The starting design is a 124-residue nanobody modelled against a SAUR family protein from Pentapetalae. All structures and changes in binding described here come from prediction, not measurement, and residues are numbered sequentially along each chain rather than by an antibody scheme.

Target sequence: MPKKVELEGRSRAPKGHFVVYVGNEMKRFVVPTSYLKSPIFQQLLDKAAEEFGFDNQNGIVLPCDESTFNRLTAFLAKHHS

Starting design: DVQLVESGGGLVHPGGSLRLSCAASGRTSSTRAMGWFRQAPGKDREFVAAILLRYDITYYADSVQGRFTISRDNDKNSVYLQMNSLKPEDTAVYYCAARGLFLTLDSVGKVDYWGRGTQVTVSS

A model of the two together, with the target as the first chain:
Amino acid sequence: MPKKVELEGRSRAPKGHFVVYVGNEMKRFVVPTSYLKSPIFQQLLDKAAEEFGFDNQNGIVLPCDESTFNRLTAFLAKHHS
Amino acid sequence: DVQLVESGGGLVHPGGSLRLSCAASGRTSSTRAMGWFRQAPGKDREFVAAILLRYDITYYADSVQGRFTISRDNDKNSVYLQMNSLKPEDTAVYYCAARGLFLTLDSVGKVDYWGRGTQVTVSS
């Protein structure tokens, strides 16, 4: 007998979040969409658009190393978005 | 040379709903972000909502978060703004906006293409 159907509602990222890839190893991070309003994060996205384009359906690739990304996201988290 | 045409504005009572549409035509394949801005009488044009077209990632001004939803139609270069729980403070001309090369679209200075606007009036 088939298993009872589970409720759907999960994605690869929680609602209000999206996935980015960082560094030479393309490590996966989940960030809140509120970062899209942050000027520092916007500069990083603009740089990504210039370097990688956005024709790739696999996700957003950021042109920074993981340590730089971790410092940026720690800063943004302290300032509530 | 992207043309944006808004529709769906009108008069609605407080607490009501409206759905705005924006049809894009022309060289739409080079457009990476679309969104909505609004301008109330005597005020500066302000950001409302944006969508990153390739990824369907959405974000909103704080004043509309939870009440407005931006979405897109994959088959027709169209973007929609569902506006619920409307308040008199939402009264404005709403403008469709698009950005070509870059993804972020949260200020007037980043907009490459504007629509003509559609009036939304929330009034008793």

The nanobody's CDR2 lies against the target's strand residue Phe18, its helical Leu36 and Lys37, and a loop running from Gly53 to Ile60. CDR3 covers a helical stretch of the target from Gln42 to Glu50 and reaches Phe54. In the binder's framework, the backbone of Tyr60 hydrogen-bonds to the target's Lys37, and Asp62 forms a salt bridge with the same lysine. Below, substituted residues always belong to the binder, and the residues they contact belong to the target.

The first variant is Y55K/T104L. Tyr55 rests on Phe54, Gly59 and Ile60, and Thr104 on Gln42 and Leu45. This binder is predicted to perform far worse than the starting design, and it has no reliable pose. Lysine probably replaces a ring poorly on this nonpolar patch, although the larger side chain at 104 may also contribute.

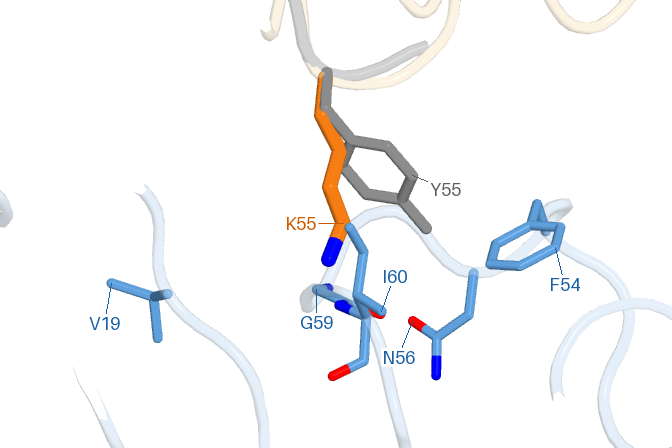
Y55K overlaid on the earlier pose near Phe54, Gly59 and Ile60, with the old side chain gray, the new one orange and target residues blue. In every panel, a dashed line is a polar contact in that particular model; some don't hold up in repeat predictions, and the text doesn't count them.

In I57V/K110S, Ile57 gives up a methyl group where it meets Phe18, and Lys110, which hydrogen-bonds to Gln42, is shortened. The variant is expected to fall far short of the starting design. Its placement is uncertain, possibly because neither smaller side chain reaches its partner.

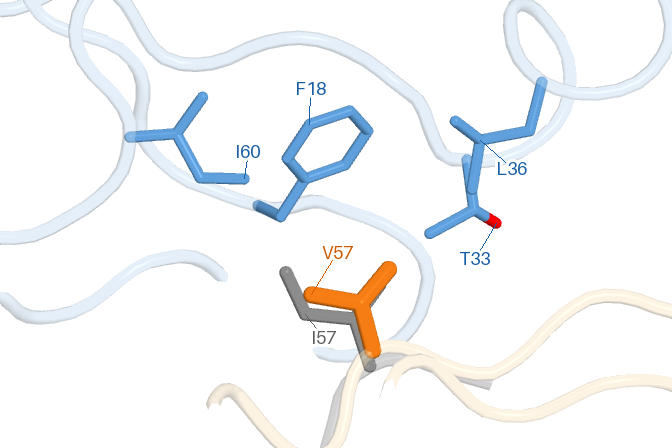
I57V near Phe18, Leu36 and Ile60.

R54P/I57S alters Ile57 again, together with Arg54, which lies against Asp55 and hydrogen-bonds to the backbone of Phe54 and Asp55. The modelled interface is likely much poorer, and no dependable complex emerges. Proline cannot donate hydrogen bonds, and serine offers Phe18 little nonpolar surface.

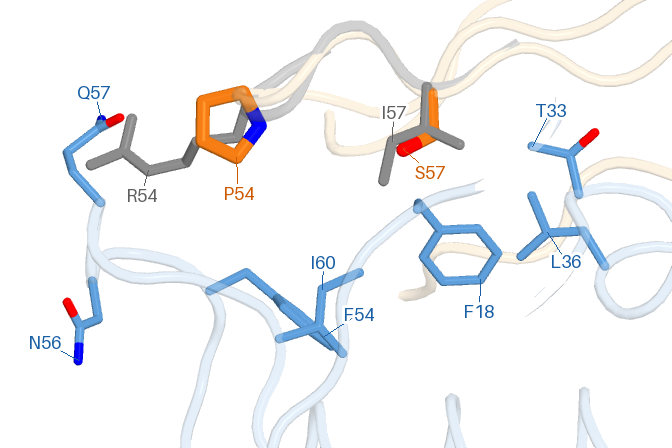
R54P/I57S overlaid on the earlier pose near Phe18 and Phe54.

Y55D/I57K puts charges at the CDR2 positions that cover Phe54, Gly59, Ile60 and Phe18. The result is a much looser predicted binder without a settled orientation. The cost of stripping water from charged groups on a nonpolar surface is a plausible cause.

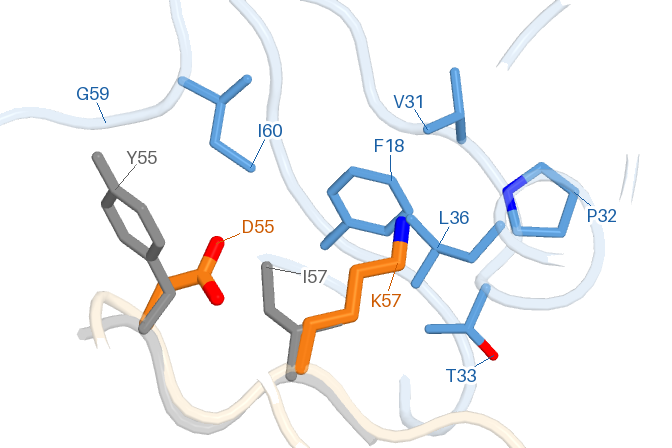
Y55D/I57K overlaid on the earlier pose near Phe18, Gly59 and Ile60.

R54Y/I57L exchanges the arginine that bonds to the target's loop for a ring, and the isoleucine on Phe18 for its isomer. The predicted binding outlook is strongly negative, and the model cannot place the binder with confidence. Tyrosine may fail to reproduce the backbone bonds, or leucine's different branching may fit poorly.

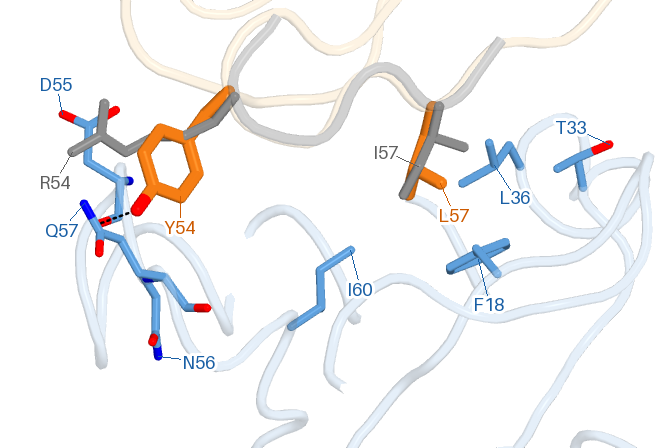
R54Y/I57L near Phe18, Asp55 and Asn56.

Y59W/L103N changes Tyr59, which sits on Leu36 and Lys37, and Leu103, which sits on Phe54. This binder is predicted to underperform the starting design by a wide margin, with no trustworthy pose. Tryptophan may crowd the helix, while asparagine puts a polar amide where a hydrophobic contact was.

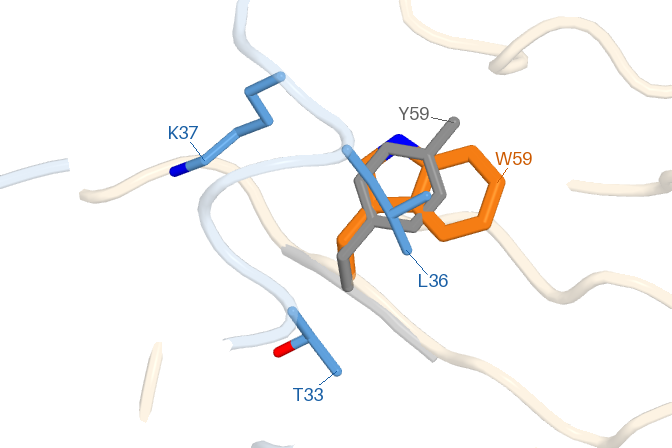
Y59W overlaid on the earlier pose near Thr33, Leu36 and Lys37.

R32Y/R99Y replaces two arginines: Arg32 of CDR1 grazes Phe54 and Asp55, and Arg99 forms a salt bridge with Asp46. The variant is expected to bind far less well, and its position is unresolved. Removing two positive charges beside acidic target residues may weaken the attraction.

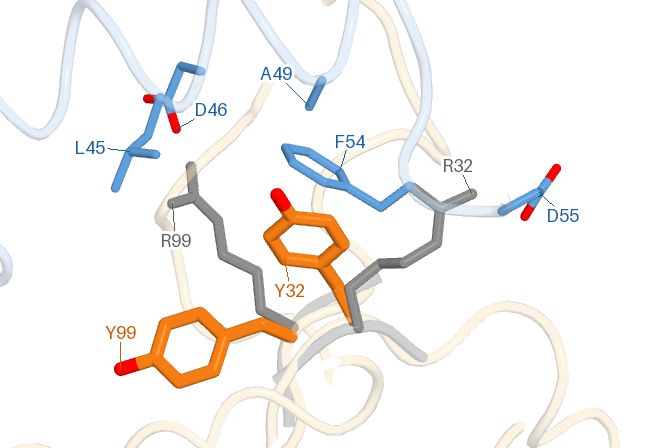
R32Y/R99Y overlaid on the earlier pose near Asp46, Phe54 and Asp55.

R32L/R99I gives the same two positions, beside Asp55 and Asp46, aliphatic side chains. The computed interface is likely far worse, again without a credible pose. Aromatic and aliphatic replacements fare alike, which suggests that at least one arginine matters without showing which.

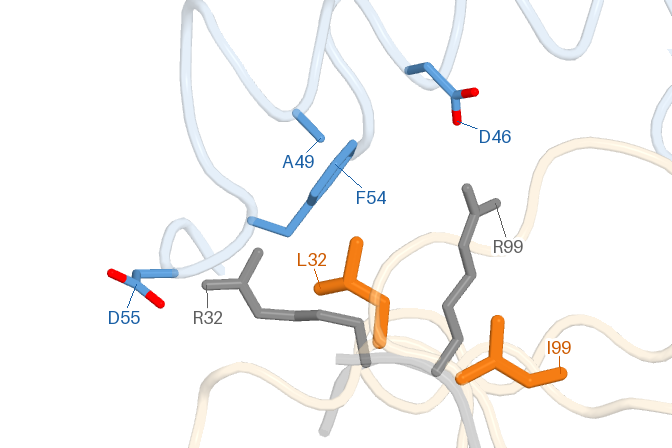
R32L/R99I overlaid on the earlier pose near Asp46, Phe54 and Asp55.

F102K/T104I alters Phe102, which spans Asp46, Ala49 and Glu50, and Thr104, next to Gln42 and Leu45. Predicted binding is much looser, and no clear arrangement forms. Lysine complements the nearby acids but may not replace the ring's broad contact, and isoleucine may be too bulky or nonpolar beside Gln42.

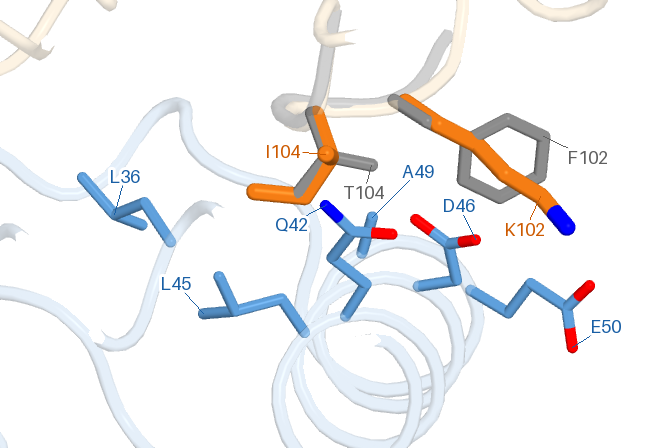
F102K/T104I overlaid on the earlier pose near Gln42, Asp46 and Glu50.

L101D/F102E introduces acids at Leu101, which only brushes Ala49, and at the ring spanning Asp46 to Glu50. The modelled outlook is strongly unfavorable, and the docking is unreliable. Repulsion from Asp46 and Glu50 probably compounds the loss of the ring.

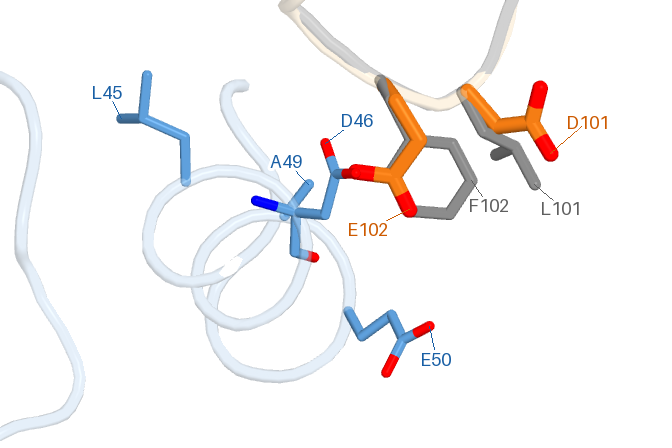
L101D/F102E overlaid on the earlier pose near Asp46, Ala49 and Glu50.

R54H/L103N changes two residues that meet Phe54, the arginine through its backbone and the leucine by packing. This binder is predicted to trail the starting design badly and has no well-defined pose. Histidine lacks arginine's reach, but asparagine at 103 also appeared in an earlier poor variant, so either could be responsible.

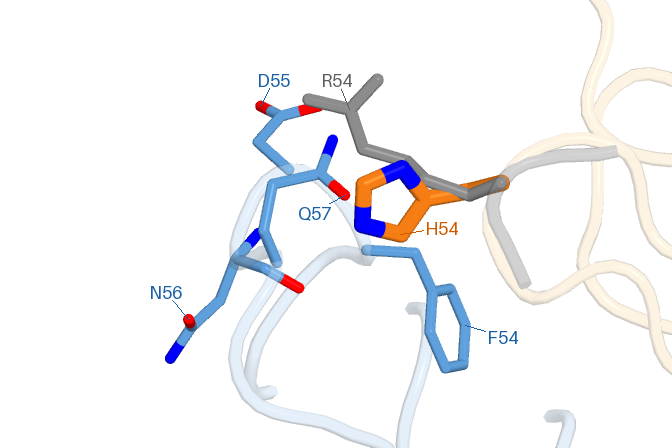
R54H overlaid on the earlier pose near Phe54, Asp55 and Asn56.

L101K/F102Y revisits the leucine at the edge of Ala49 and the phenylalanine over Asp46, Ala49 and Glu50. The variant is expected to surpass the starting design, and it becomes the best design so far. Tyr102 keeps the ring's contacts and adds a hydrogen bond to Glu50, while Lys101 still only skims Ala49. The salt bridge from Arg99 to Asp46 is lost, so it appears dispensable here. The new hydrogen bond and a positive charge near the acidic helix could both contribute to the gain.

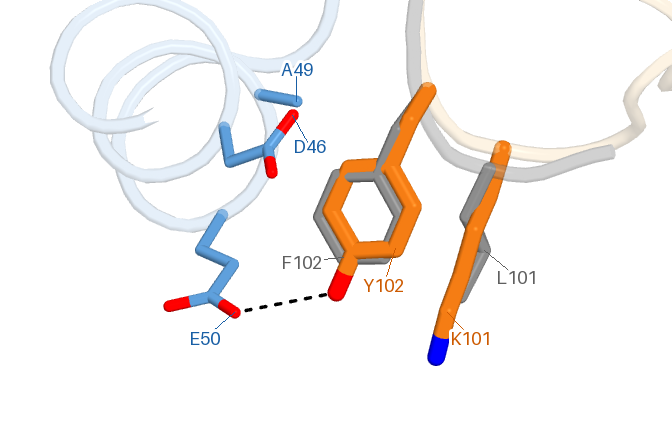
L101K/F102Y near Asp46, Ala49 and Glu50.

On this new background, R54T/D106W replaces Arg54, now bonded to the backbone of Asp55, and Asp106, which hydrogen-bonds to Gln42. The predicted interface is likely far worse than that of the best design so far, and the pose is indeterminate. Threonine is probably too short to reach the loop, and tryptophan swaps a small hydrogen-bond acceptor for a large ring.

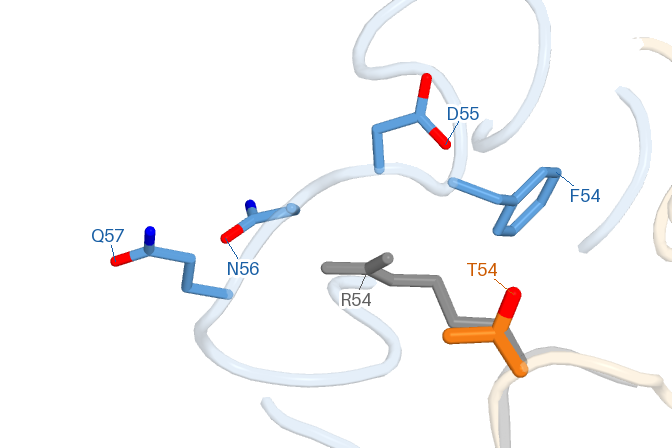
R54T overlaid on the earlier pose near Phe54, Asp55 and Asn56.

Y55F/L103I removes the hydroxyl from the ring on Phe54, Gly59 and Ile60 and reshapes the leucine on Phe54. The result is predicted to bind about as tightly as the best design so far and is not carried forward. Phe55 retains the tyrosine's partners, and Ile103 touches Leu45 as well as Phe54. Elsewhere, Lys101 gains contact with Glu50 and Asp106 with Lys37, without a net benefit. Position 55 appears to depend more on its ring than on its hydroxyl.

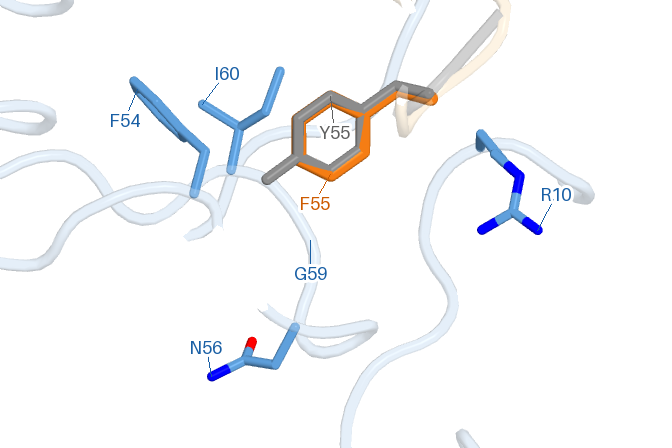
Y55F near Phe54, Gly59 and Ile60.

R54Y/T104K changes the arginine on Asp55 and the threonine against Gln42. The predicted outlook is sharply negative, and no convincing complex is obtained. The arginine's backbone bond may again be missed, and lysine may be too long for the space at 104.

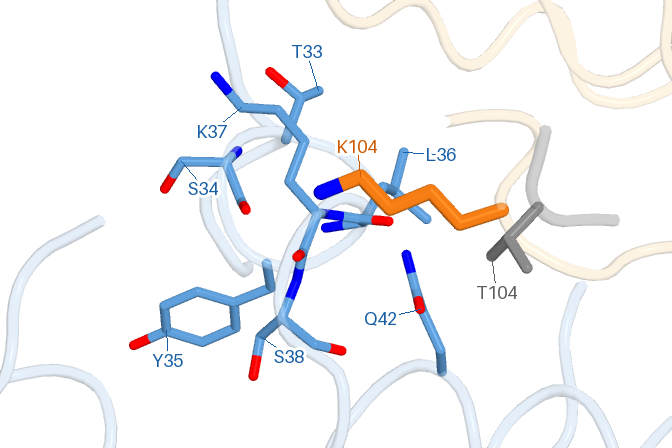
T104K overlaid on the earlier pose near Leu36, Lys37 and Gln42.

I57W/L103I enlarges the residue on Phe18 and repeats the isoleucine substitution next to Phe54. This binder is predicted to perform far below the best design so far, with its placement in doubt. Because L103I was tolerated alongside Y55F, tryptophan is the likelier cause, perhaps by overfilling the space at Phe18.

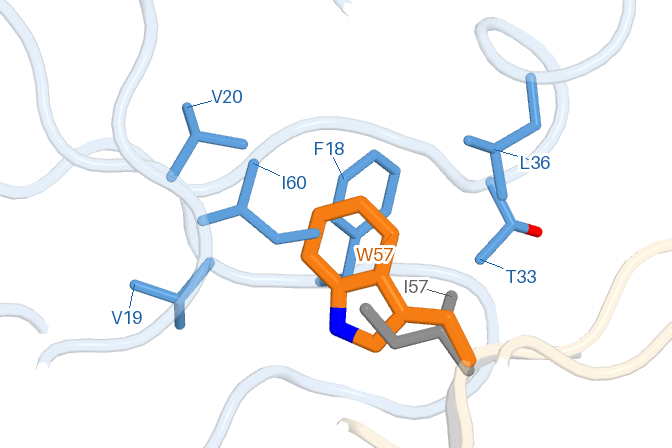
I57W overlaid on the earlier pose near Phe18, Leu36 and Ile60.

R99P/K110V replaces Arg99, now only marginally in contact with Asp46, and Lys110, the hydrogen-bond partner of Gln42. The variant is expected to fall well short of the best design so far and cannot be positioned reliably. Valine cannot make that bond, and proline may distort the base of CDR3.

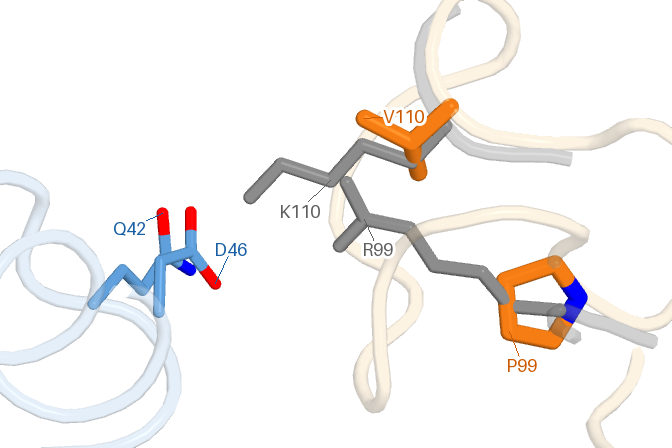
R99P/K110V overlaid on the earlier pose near Gln42 and Asp46.

D56K/L103Y reverses the charge of Asp56, which has no stable target contact, and puts a ring at Leu103, which lies on Phe54. The modelled interface is likely better, and the variant becomes the best design so far. Tyr103 packs against Leu45, Ala49 and Ile60 instead of Phe54, while Lys56 remains without a steady partner. Leu52 loses its packing on Leu36, and Tyr55 its contact with Phe54. The larger ring may help by bridging the target's helix and loop, although a longer-range benefit from the charge reversal cannot be excluded.

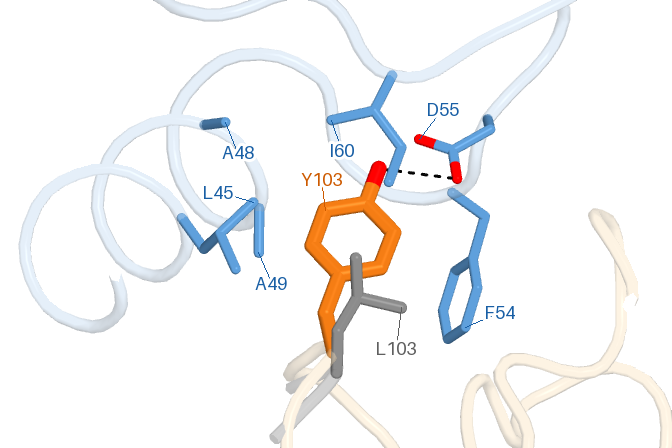
L103Y near Leu45, Ala49, Phe54 and Ile60.

With both substitutions retained, L52Q/Y103F makes Leu52 polar where it lightly touches Leu36 and Ile60, and removes the hydroxyl from the ring on Leu45, Ala49 and Ile60. Predicted binding is far looser than for the best design so far, and no firm pose remains. The contacts do not readily explain so large a drop, since Leu52 is only marginally engaged and Tyr103 shows no hydrogen bond to the target.

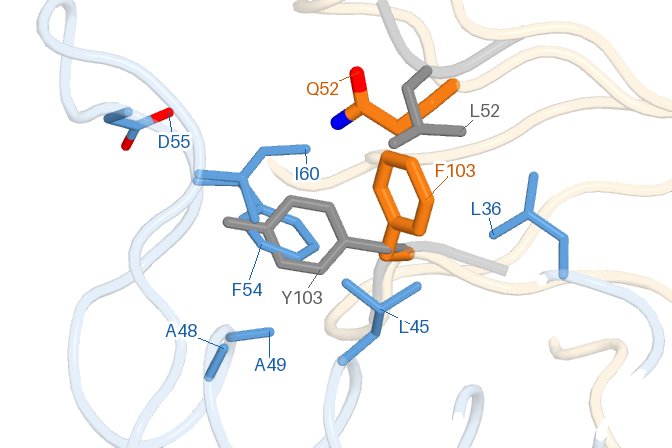
L52Q/Y103F near Leu36, Leu45, Ala49 and Ile60.

The best design overall carries D56K/L101K/F102Y/L103Y and is predicted to bind far better than the starting design, although its interface is modelled with only moderate confidence.

Final design: DVQLVESGGGLVHPGGSLRLSCAASGRTSSTRAMGWFRQAPGKDREFVAAILLRYKITYYADSVQGRFTISRDNDKNSVYLQMNSLKPEDTAVYYCAARGKYYTLDSVGKVDYWGRGTQVTVSS

In this complex, Lys101 forms a salt bridge with Glu50. Arg32, though unchanged, now lies against Ala49 and Phe54 and hydrogen-bonds to the backbone of Gly53.

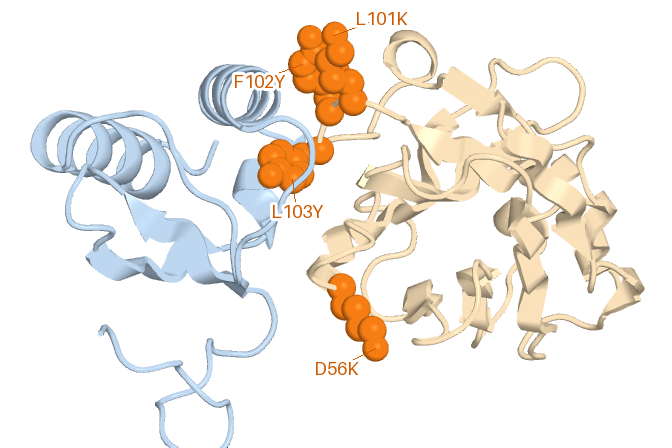
The final complex, with the target pale blue, the binder pale orange and side chains that differ from the start as orange spheres.

Because every variant carries two substitutions, preferences at single positions remain inferences. In CDR3, the predictions favor tyrosine at 102, covering the target's Asp46 and Ala49 and bonding to Glu50, a neighboring lysine at 101, and tyrosine at 103 across Leu45, Ala49 and Ile60. They also favor keeping the polar Thr104, Asp106 and Lys110 around Gln42. Toward the target's loop, the preferred residues are arginines at 32 and 54, which bond to its backbone, and an aromatic ring at 55 over Gly59 and Ile60. Isoleucine at 57 suits Phe18, while Tyr59, Tyr60 and Asp62 hold the target's Lys37. Lysine at 56 is compatible with the best design but has no clear role in contact. The predictions disfavor acids facing Asp46 and Glu50, charged or small polar side chains on the nonpolar patches, and bulkier residues at 104. Every variant that alters Arg54 or Ile57 is predicted to bind far worse, even when the change at 57 is conservative.